The target is a bacterial protein containing a RapZ C-terminal domain, and the sequence here may cover just one domain. The site centers on a largely hydrophobic β-strand and the polar loop that follows it.

Target sequence: MEDRLQLTLSSFGFKYGPPPDATHLWDVRFLPNPYWVEEMRDLTGLDPRVAAYVLDSPAGSEFLRLATPLLTFLVEQNRGAGRLAMWLAIGCTGGQHRSVAVVERLGRGLAALPVDLVVLHRDCSRAGGG

Starting minibinder, 75 residues: SELSPEERQRRMEERSERFADDMARDIVKDTPNVTRIVRKVEIEDDRITFTYYVYDAKLDPSKPNIILVRVYRPQ

Co-folded model of the target and the binder:
Amino acid sequence: MEDRLQLTLSSFGFKYGPPPDATHLWDVRFLPNPYWVEEMRDLTGLDPRVAAYVLDSPAGSEFLRLATPLLTFLVEQNRGAGRLAMWLAIGCTGGQHRSVAVVERLGRGLAALPVDLVVLHRDCSRAGGG
Amino acid sequence: SELSPEERQRRMEERSERFADDMARDIVKDTPNVTRIVRKVEIEDDRITFTYYVYDAKLDPSKPNIILVRVYRPQ
């Protein structure tokens, strides 16, 4: 009996520091920042309007097109190598909008893989947003 | 001796739940102003989802500060 790979996808804010135990870190601050949109400032990346603003943008769409198969490949390679855990931390400035939206979308794309998925939104409602 | 498929499945589910609880416990240790933790378990045909919503006294009490989700899919 072999255990499944545990995949942790986490969102965080760089202003609060990256998680020290992450094995992979992606900086998504290049994506459109909802903080500067008044109607979205107090929402999180869990809100579909924020997710659309970030991910339906040209940069967001291209990022997901490239990142989703890359993440799938990395997961499959780590599982095939017998690794028991993989942790991808995704950061934006505040950990409230962009990183949350990205983690949620990538997590949905992994639903068919034979992994134990953990999602951690570490900073999603901390003061200062972004 | 060998476990039945049902017993093996139950043990795996219990292990997944303990792991999720352990992660939530570690988060609470690192979050000094925790006021409330809401735990939700969703059971579906192909997966069990454990969700923890962690609230902080020094932040907006109407919104979770930390969300932890563990998805377990039995084979």

At the start, the binder's third strand pairs with the target: I67, V69 and V71 form backbone hydrogen bonds with target H121, V119 and L117, respectively. From the binder's first helix, F19 rests on target Q6 and M23 on target V118. All structures are computed, so read every effect on binding as a prediction, not a measurement. Each variant is built on the baseline, the best design so far, and compared with it.

## Variant 1: V69I

Bearing V69I, the binder is predicted to bind with about the same strength. Position 69 keeps its backbone bond to target V119 and now also nestles against that residue, while binder V71 gains contact with target L117. The extra packing brings no clear benefit, and valine stays.

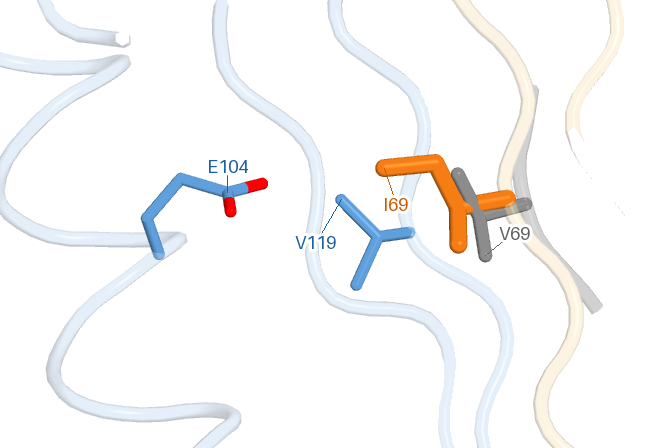
V69I beside target E104 and V119, with the old side chain gray, the new one orange and target residues blue. Dashes in these pictures mark polar contacts in a single prediction; only those that persist from model to model count as bonds in the text.

## Variant 2: I27F and L68Y

In the I27F, L68Y mutant, predicted binding is greatly diminished. Binder L68 had lain against target L120, with I27 just grazing it; now the binder cannot be placed reliably. Two aromatic rings may crowd this spot, though their effects cannot be separated. Neither is kept.

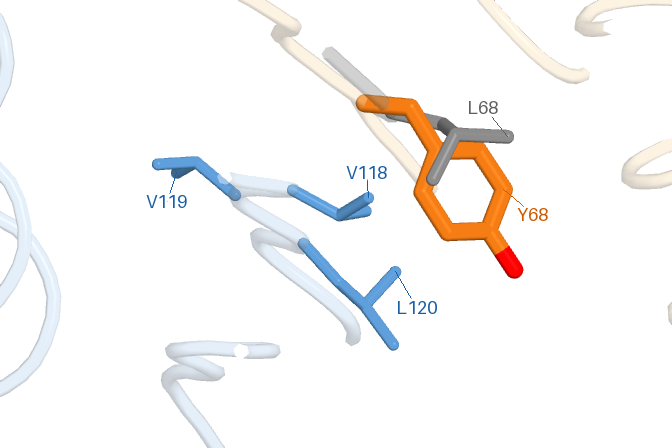
L68Y with target V118, V119 and L120.

## Variant 3: R70T

R70T versus the baseline: stronger predicted binding. Arginine touched target V118 and D116 and formed a salt bridge with the latter, whereas threonine keeps only the V118 contact. Threonine branches at its β-carbon, a shape that favors strands, and this may outweigh the lost charge pair. R70T enters the baseline.

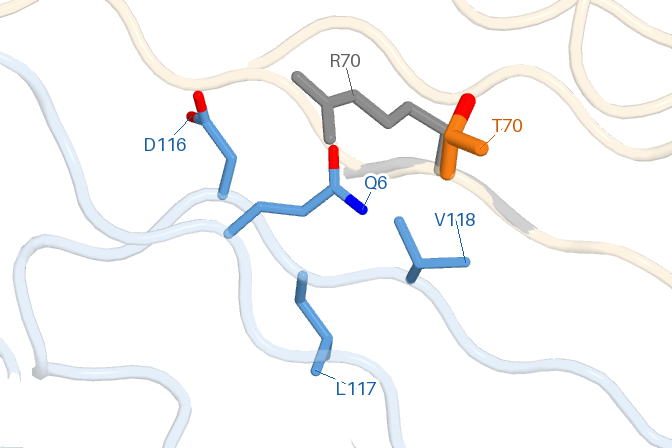
R70T with target Q6, D116, L117 and V118.

## Variant 4: I27M

The binder with I27M is predicted to underperform the baseline. Both side chains merely brush target L120 from the first helix, so the contacts do not explain the decline. I27 stays.

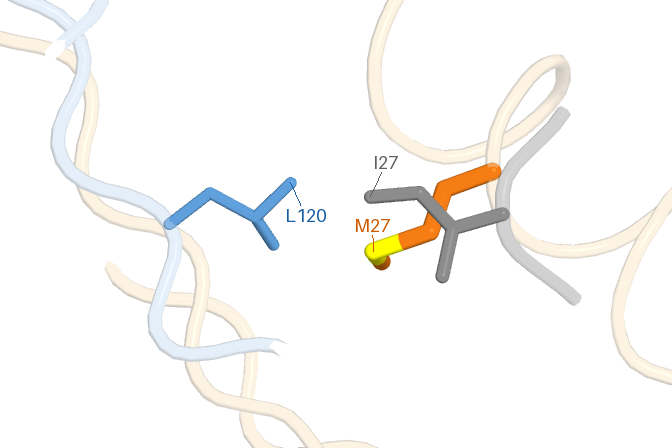
I27M with target L120.

## Variant 5: T70W

The computed effect of T70W on binding is severely detrimental. Threonine sat against target V118, but tryptophan finds no lasting partner and the binder adopts a different pose. The large ring probably cannot be accommodated in the previous arrangement. T70 is retained.

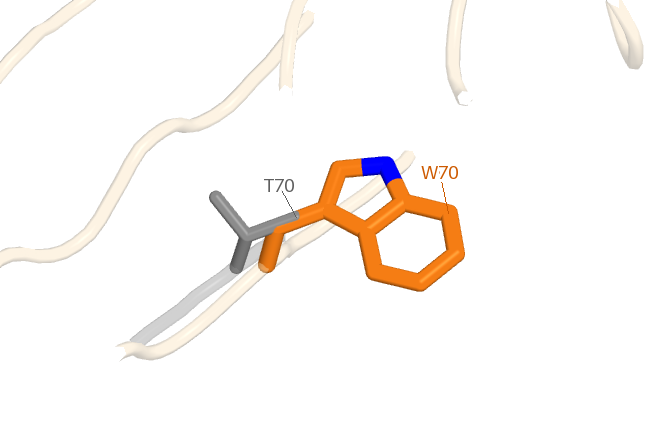
T70W, with the old binder laid onto the new pose and no target residue near enough to draw.

## Variant 6: V69W and V71L

Set against the baseline, the V69W, V71L variant is inferior in predicted binding. The valines made backbone bonds to target V119 and L117. In a shifted pose, these give way to packing: W69 against target V118 and L120, and L71 against V118.

Binder N65 trades its bond to target C124 for one to A127, and binder I66 bonds to target S125, while binder M23 and K63 lose contacts. The gains apparently fail to repay the disrupted strand pairing. Neither substitution can be singled out, and both are dropped.

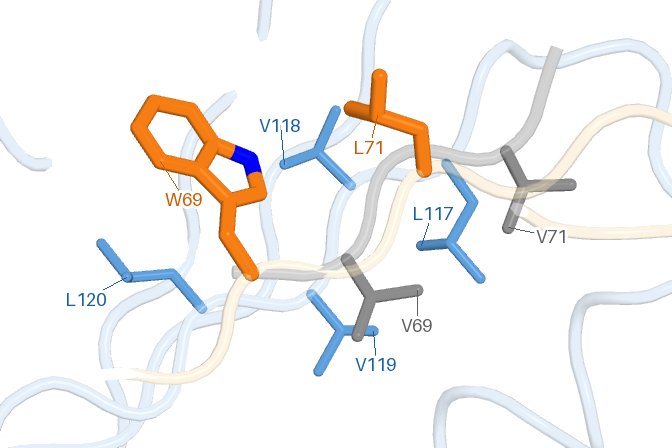
V69W and V71L with target L117, V118, V119 and L120.

## Variant 7: K58E and I66M

Bearing K58E and I66M, the binder is expected to bind far less strongly. Loop position 58 has no persistent target contact with either charge. M66 keeps isoleucine's contact with target R122 and also reaches L120, but binder M23 comes away from target V118. The charge reversal or the loss of a β-branched strand residue could be responsible. The baseline stands.

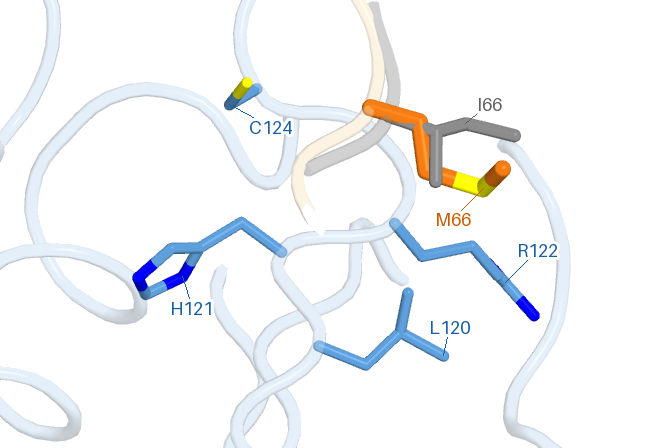
I66M with target L120, H121, R122 and C124.

## Variant 8: K63G

In the K63G mutant, modelled binding is sharply diminished. The lysine hydrogen-bonded to the backbone of target D42; with glycine, no dependable pose emerges. Removing that bond and loosening the loop before the third strand may both contribute. K63 stays.

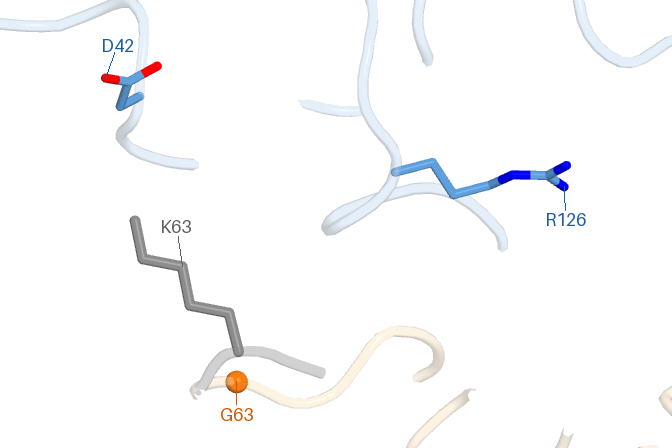
K63G with target D42 and R126.

## Variant 9: T70A

T70A versus the baseline: much weaker in prediction. Where threonine met target V118, alanine leaves the binder's placement uncertain. Smallness alone therefore seems not to explain threonine's advantage over arginine and tryptophan. Alanine offers less packing surface and favors strands less, and it is not kept.

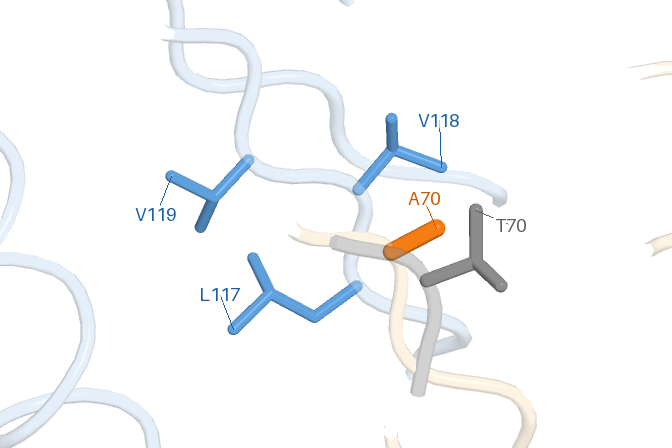
T70A laid onto the earlier design's pose, with target L117, V118 and V119.

## Variant 10: L68I

The binder with L68I is predicted to outbind the baseline by a wide margin. Leucine lay against target L120. In a shifted pose, isoleucine forms a backbone bond with target H121 and packs against H121 and C124, the role binder I67 held at the start. The strand register, meaning which residues pair across the strands, has slipped by one.

Binder M23 moves from target V118 to L120, while binder I27 and L59 gain target R122 and A127, respectively. The bonds from binder K63 to target D42 and from binder N65 to target C124 disappear. A β-branched residue at 68 may favor this new pairing, which would explain how moving one methyl group changes so much. L68I joins R70T in the baseline.

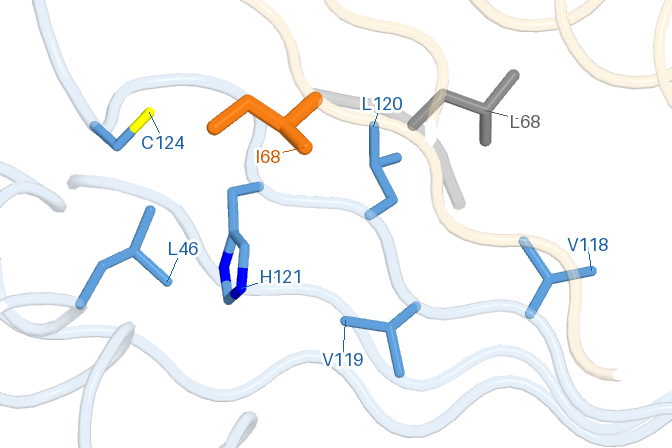
L68I with target L46, V118, V119, L120, H121 and C124.

## Variant 11: L59F

The predicted effect of L59F on binding is essentially neutral. Leucine touches target A127, and phenylalanine extends this to G128, while binder M23 regains target V118. These small target loop residues probably offer a ring little surface to bury. L59 stays.

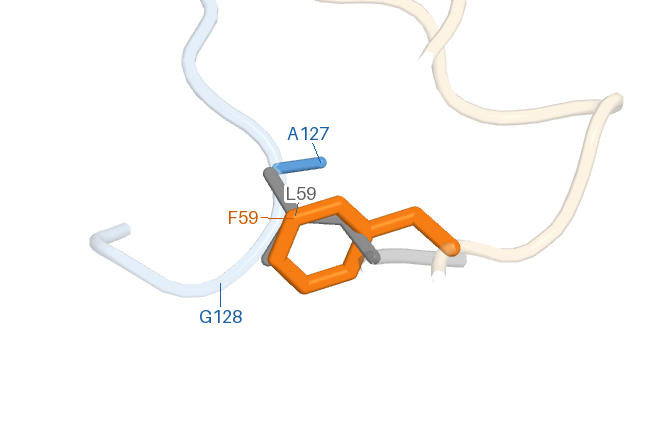
L59F with target A127 and G128.

## Variant 12: I68V and V69I

Set against the baseline, the I68V, V69I variant is practically indistinguishable in computed binding. V68 keeps the backbone bond and packing with target H121 but no longer reaches C124. I69 settles against target L120, which valine only skimmed. Binder M23 gains target V118, and binder L59 loses target A127. Both substitutions preserve β-branching, perhaps why they are tolerated, but neither is carried forward.

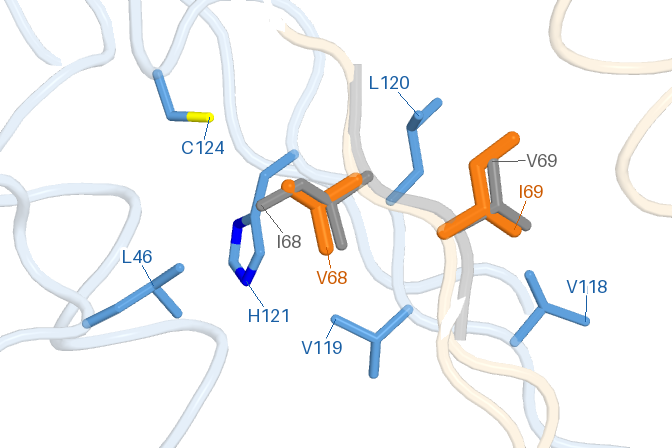
I68V and V69I with target L46, V118, V119, L120, H121 and C124.

## Variant 13: V69I

Bearing V69I alone, the current baseline binds with roughly unchanged predicted strength. Glancing contacts with target V118, V119 and L120 become firmer packing against L120. Binder M23 again gains target V118, while binder Q75 loses target A112. Comparison with the previous variant suggests that I68V also made little difference there. V69 remains.

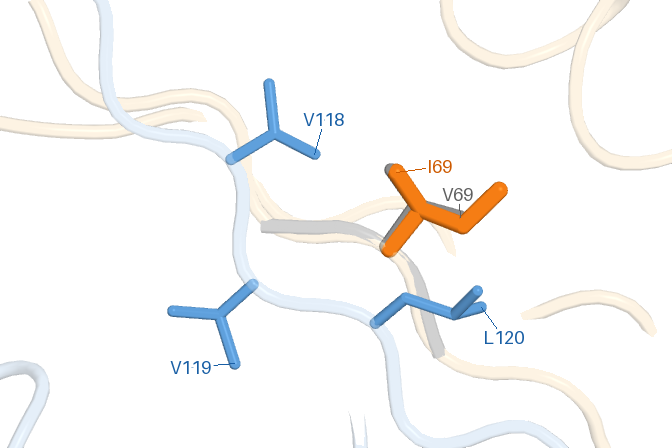
V69I with target V118, V119 and L120.

## Variant 14: I67N

In the I67N mutant, predicted binding is greatly diminished. Isoleucine had only faint contact with target L120, H121 and R122, and asparagine adds a hydrogen bond to the R122 backbone. However, binder M23 and I27 both lose target L120, and I27 also loses R122. Binder L3 and R11 now meet target R4, with R11 bringing like charges together.

A hydrophobic residue at 67 may help seat the helix against the target, a role one new hydrogen bond would not replace. I67 is retained.

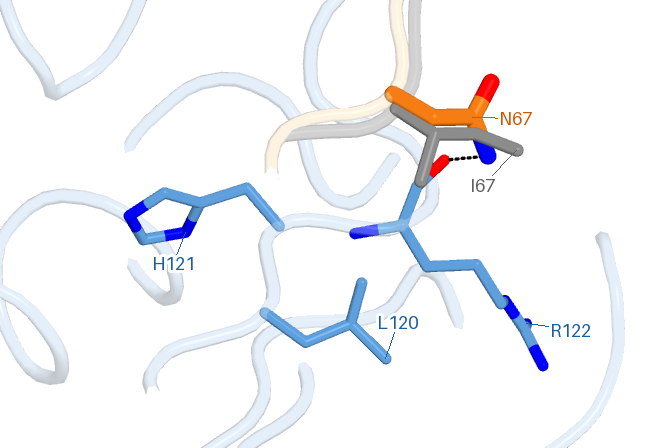
I67N with target L120, H121 and R122.

## Variant 15: T70M

T70M versus the baseline: far weaker predicted binding. In the current register, T70 makes the backbone bond to target V119; with methionine, the complex has no trustworthy arrangement. Like arginine, tryptophan and alanine, methionine lacks a β-branch, supporting the idea that this position helps hold the strand's shape. T70 stays.

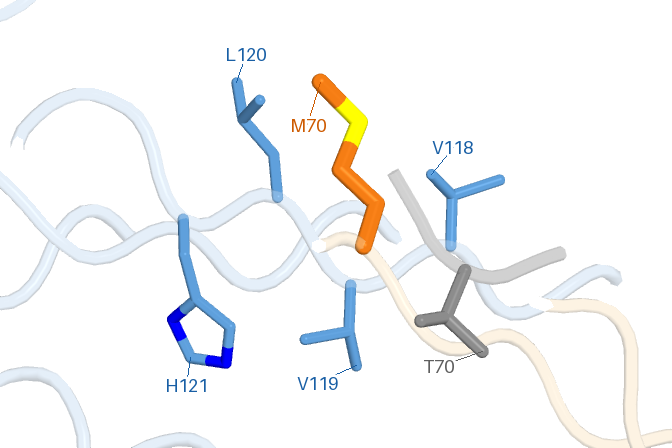
T70M laid onto the earlier design's pose, with target V118, V119, L120 and H121.

## Variant 16: F19I and T31R

The binder with F19I and T31R is predicted to outbind the baseline. F19 touched target Q6 and V118, and the smaller I19 keeps only V118. T31 had no regular target partner, while R31 sits near target R126, a pairing of positive charges that would normally be unfavorable.

Elsewhere, binder R15 gains a salt bridge with target D116, and binder M23 moves from target L120 to T8 and V118. A better-seated helix could explain the gain, but neither substitution can be credited alone. Both enter the baseline.

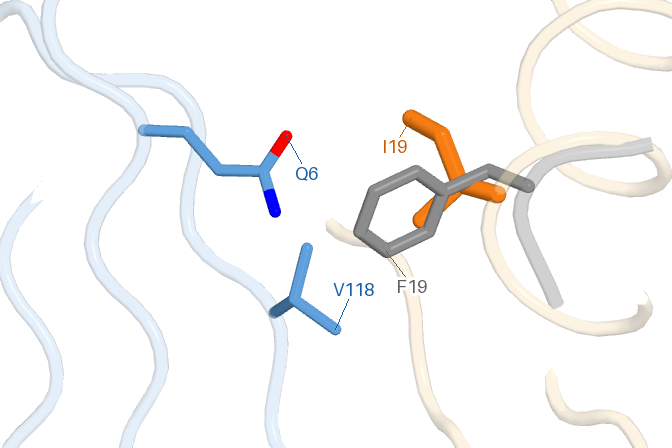
F19I with target Q6 and V118.

## Variant 17: N65Q

The modelled effect of N65Q on binding is about neutral. Both amides lie against target R126, and the longer glutamine moves the hydrogen bond from the backbone of target A127 to that of R122. Binder L59 loses its A127 contact. This looks like an even exchange, and N65 stays.

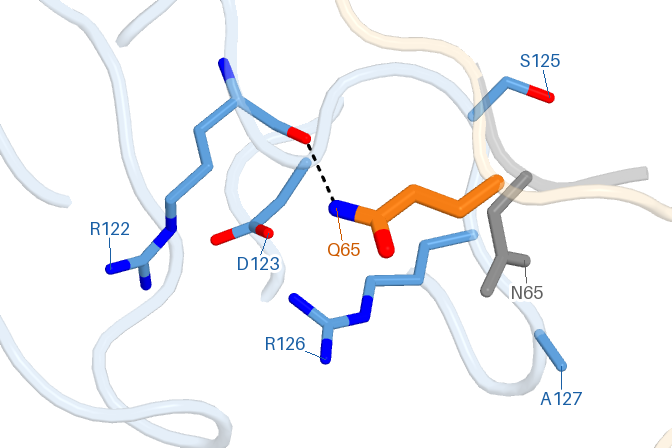
N65Q with target R122, D123, S125, R126 and A127.

## The resulting design

The best design carries F19I, T31R, L68I and R70T. It is predicted to bind far better than the start, and its interface is modelled with confidence.

Final sequence: SELSPEERQRRMEERSERIADDMARDIVKDRPNVTRIVRKVEIEDDRITFTYYVYDAKLDPSKPNIIIVTVYRPQ

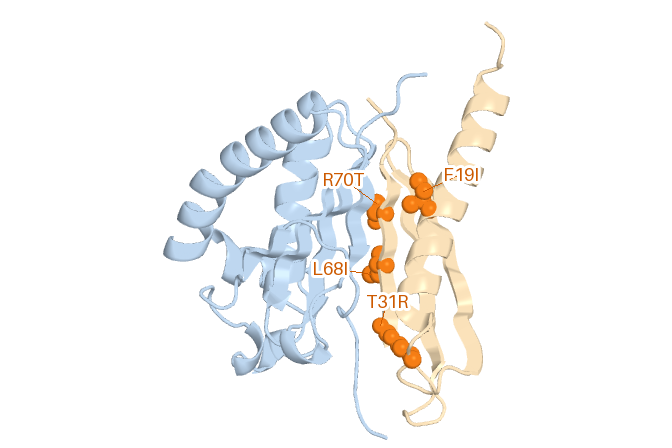
The whole final complex, with the target pale blue, the binder pale orange and side chains that differ from the start as orange spheres.

## What this target wants

The predictions favor a binder strand that pairs backbone to backbone with the target: binder I66, I68, T70 and Y72 with target S125, H121, V119 and L117, respectively. Compact β-branched side chains suit its middle. Threonine is the best residue tried at 70, isoleucine or probably valine suits 68, and either serves at 69. Isoleucine is favored over polar asparagine at 67, despite little direct contact.

Alongside the strand, the favored helix lays hydrophobic I19, M23 and I27 across target V118, T8, L120 and R122, and pairs positive R15 with target D116. At binder position 65, either amide can hydrogen-bond to the target loop.

The predictions argue against long, bulky or very small residues at 70, methionine at 27 and, at least in the earlier register, glycine at 63. Aromatics at 68 or 69 and the K58E, I66M combination also fare poorly, though these were tested only as double substitutions. Extra contacts alone often bring no predicted gain, so give priority to the strand pairing and the helix packing beside it.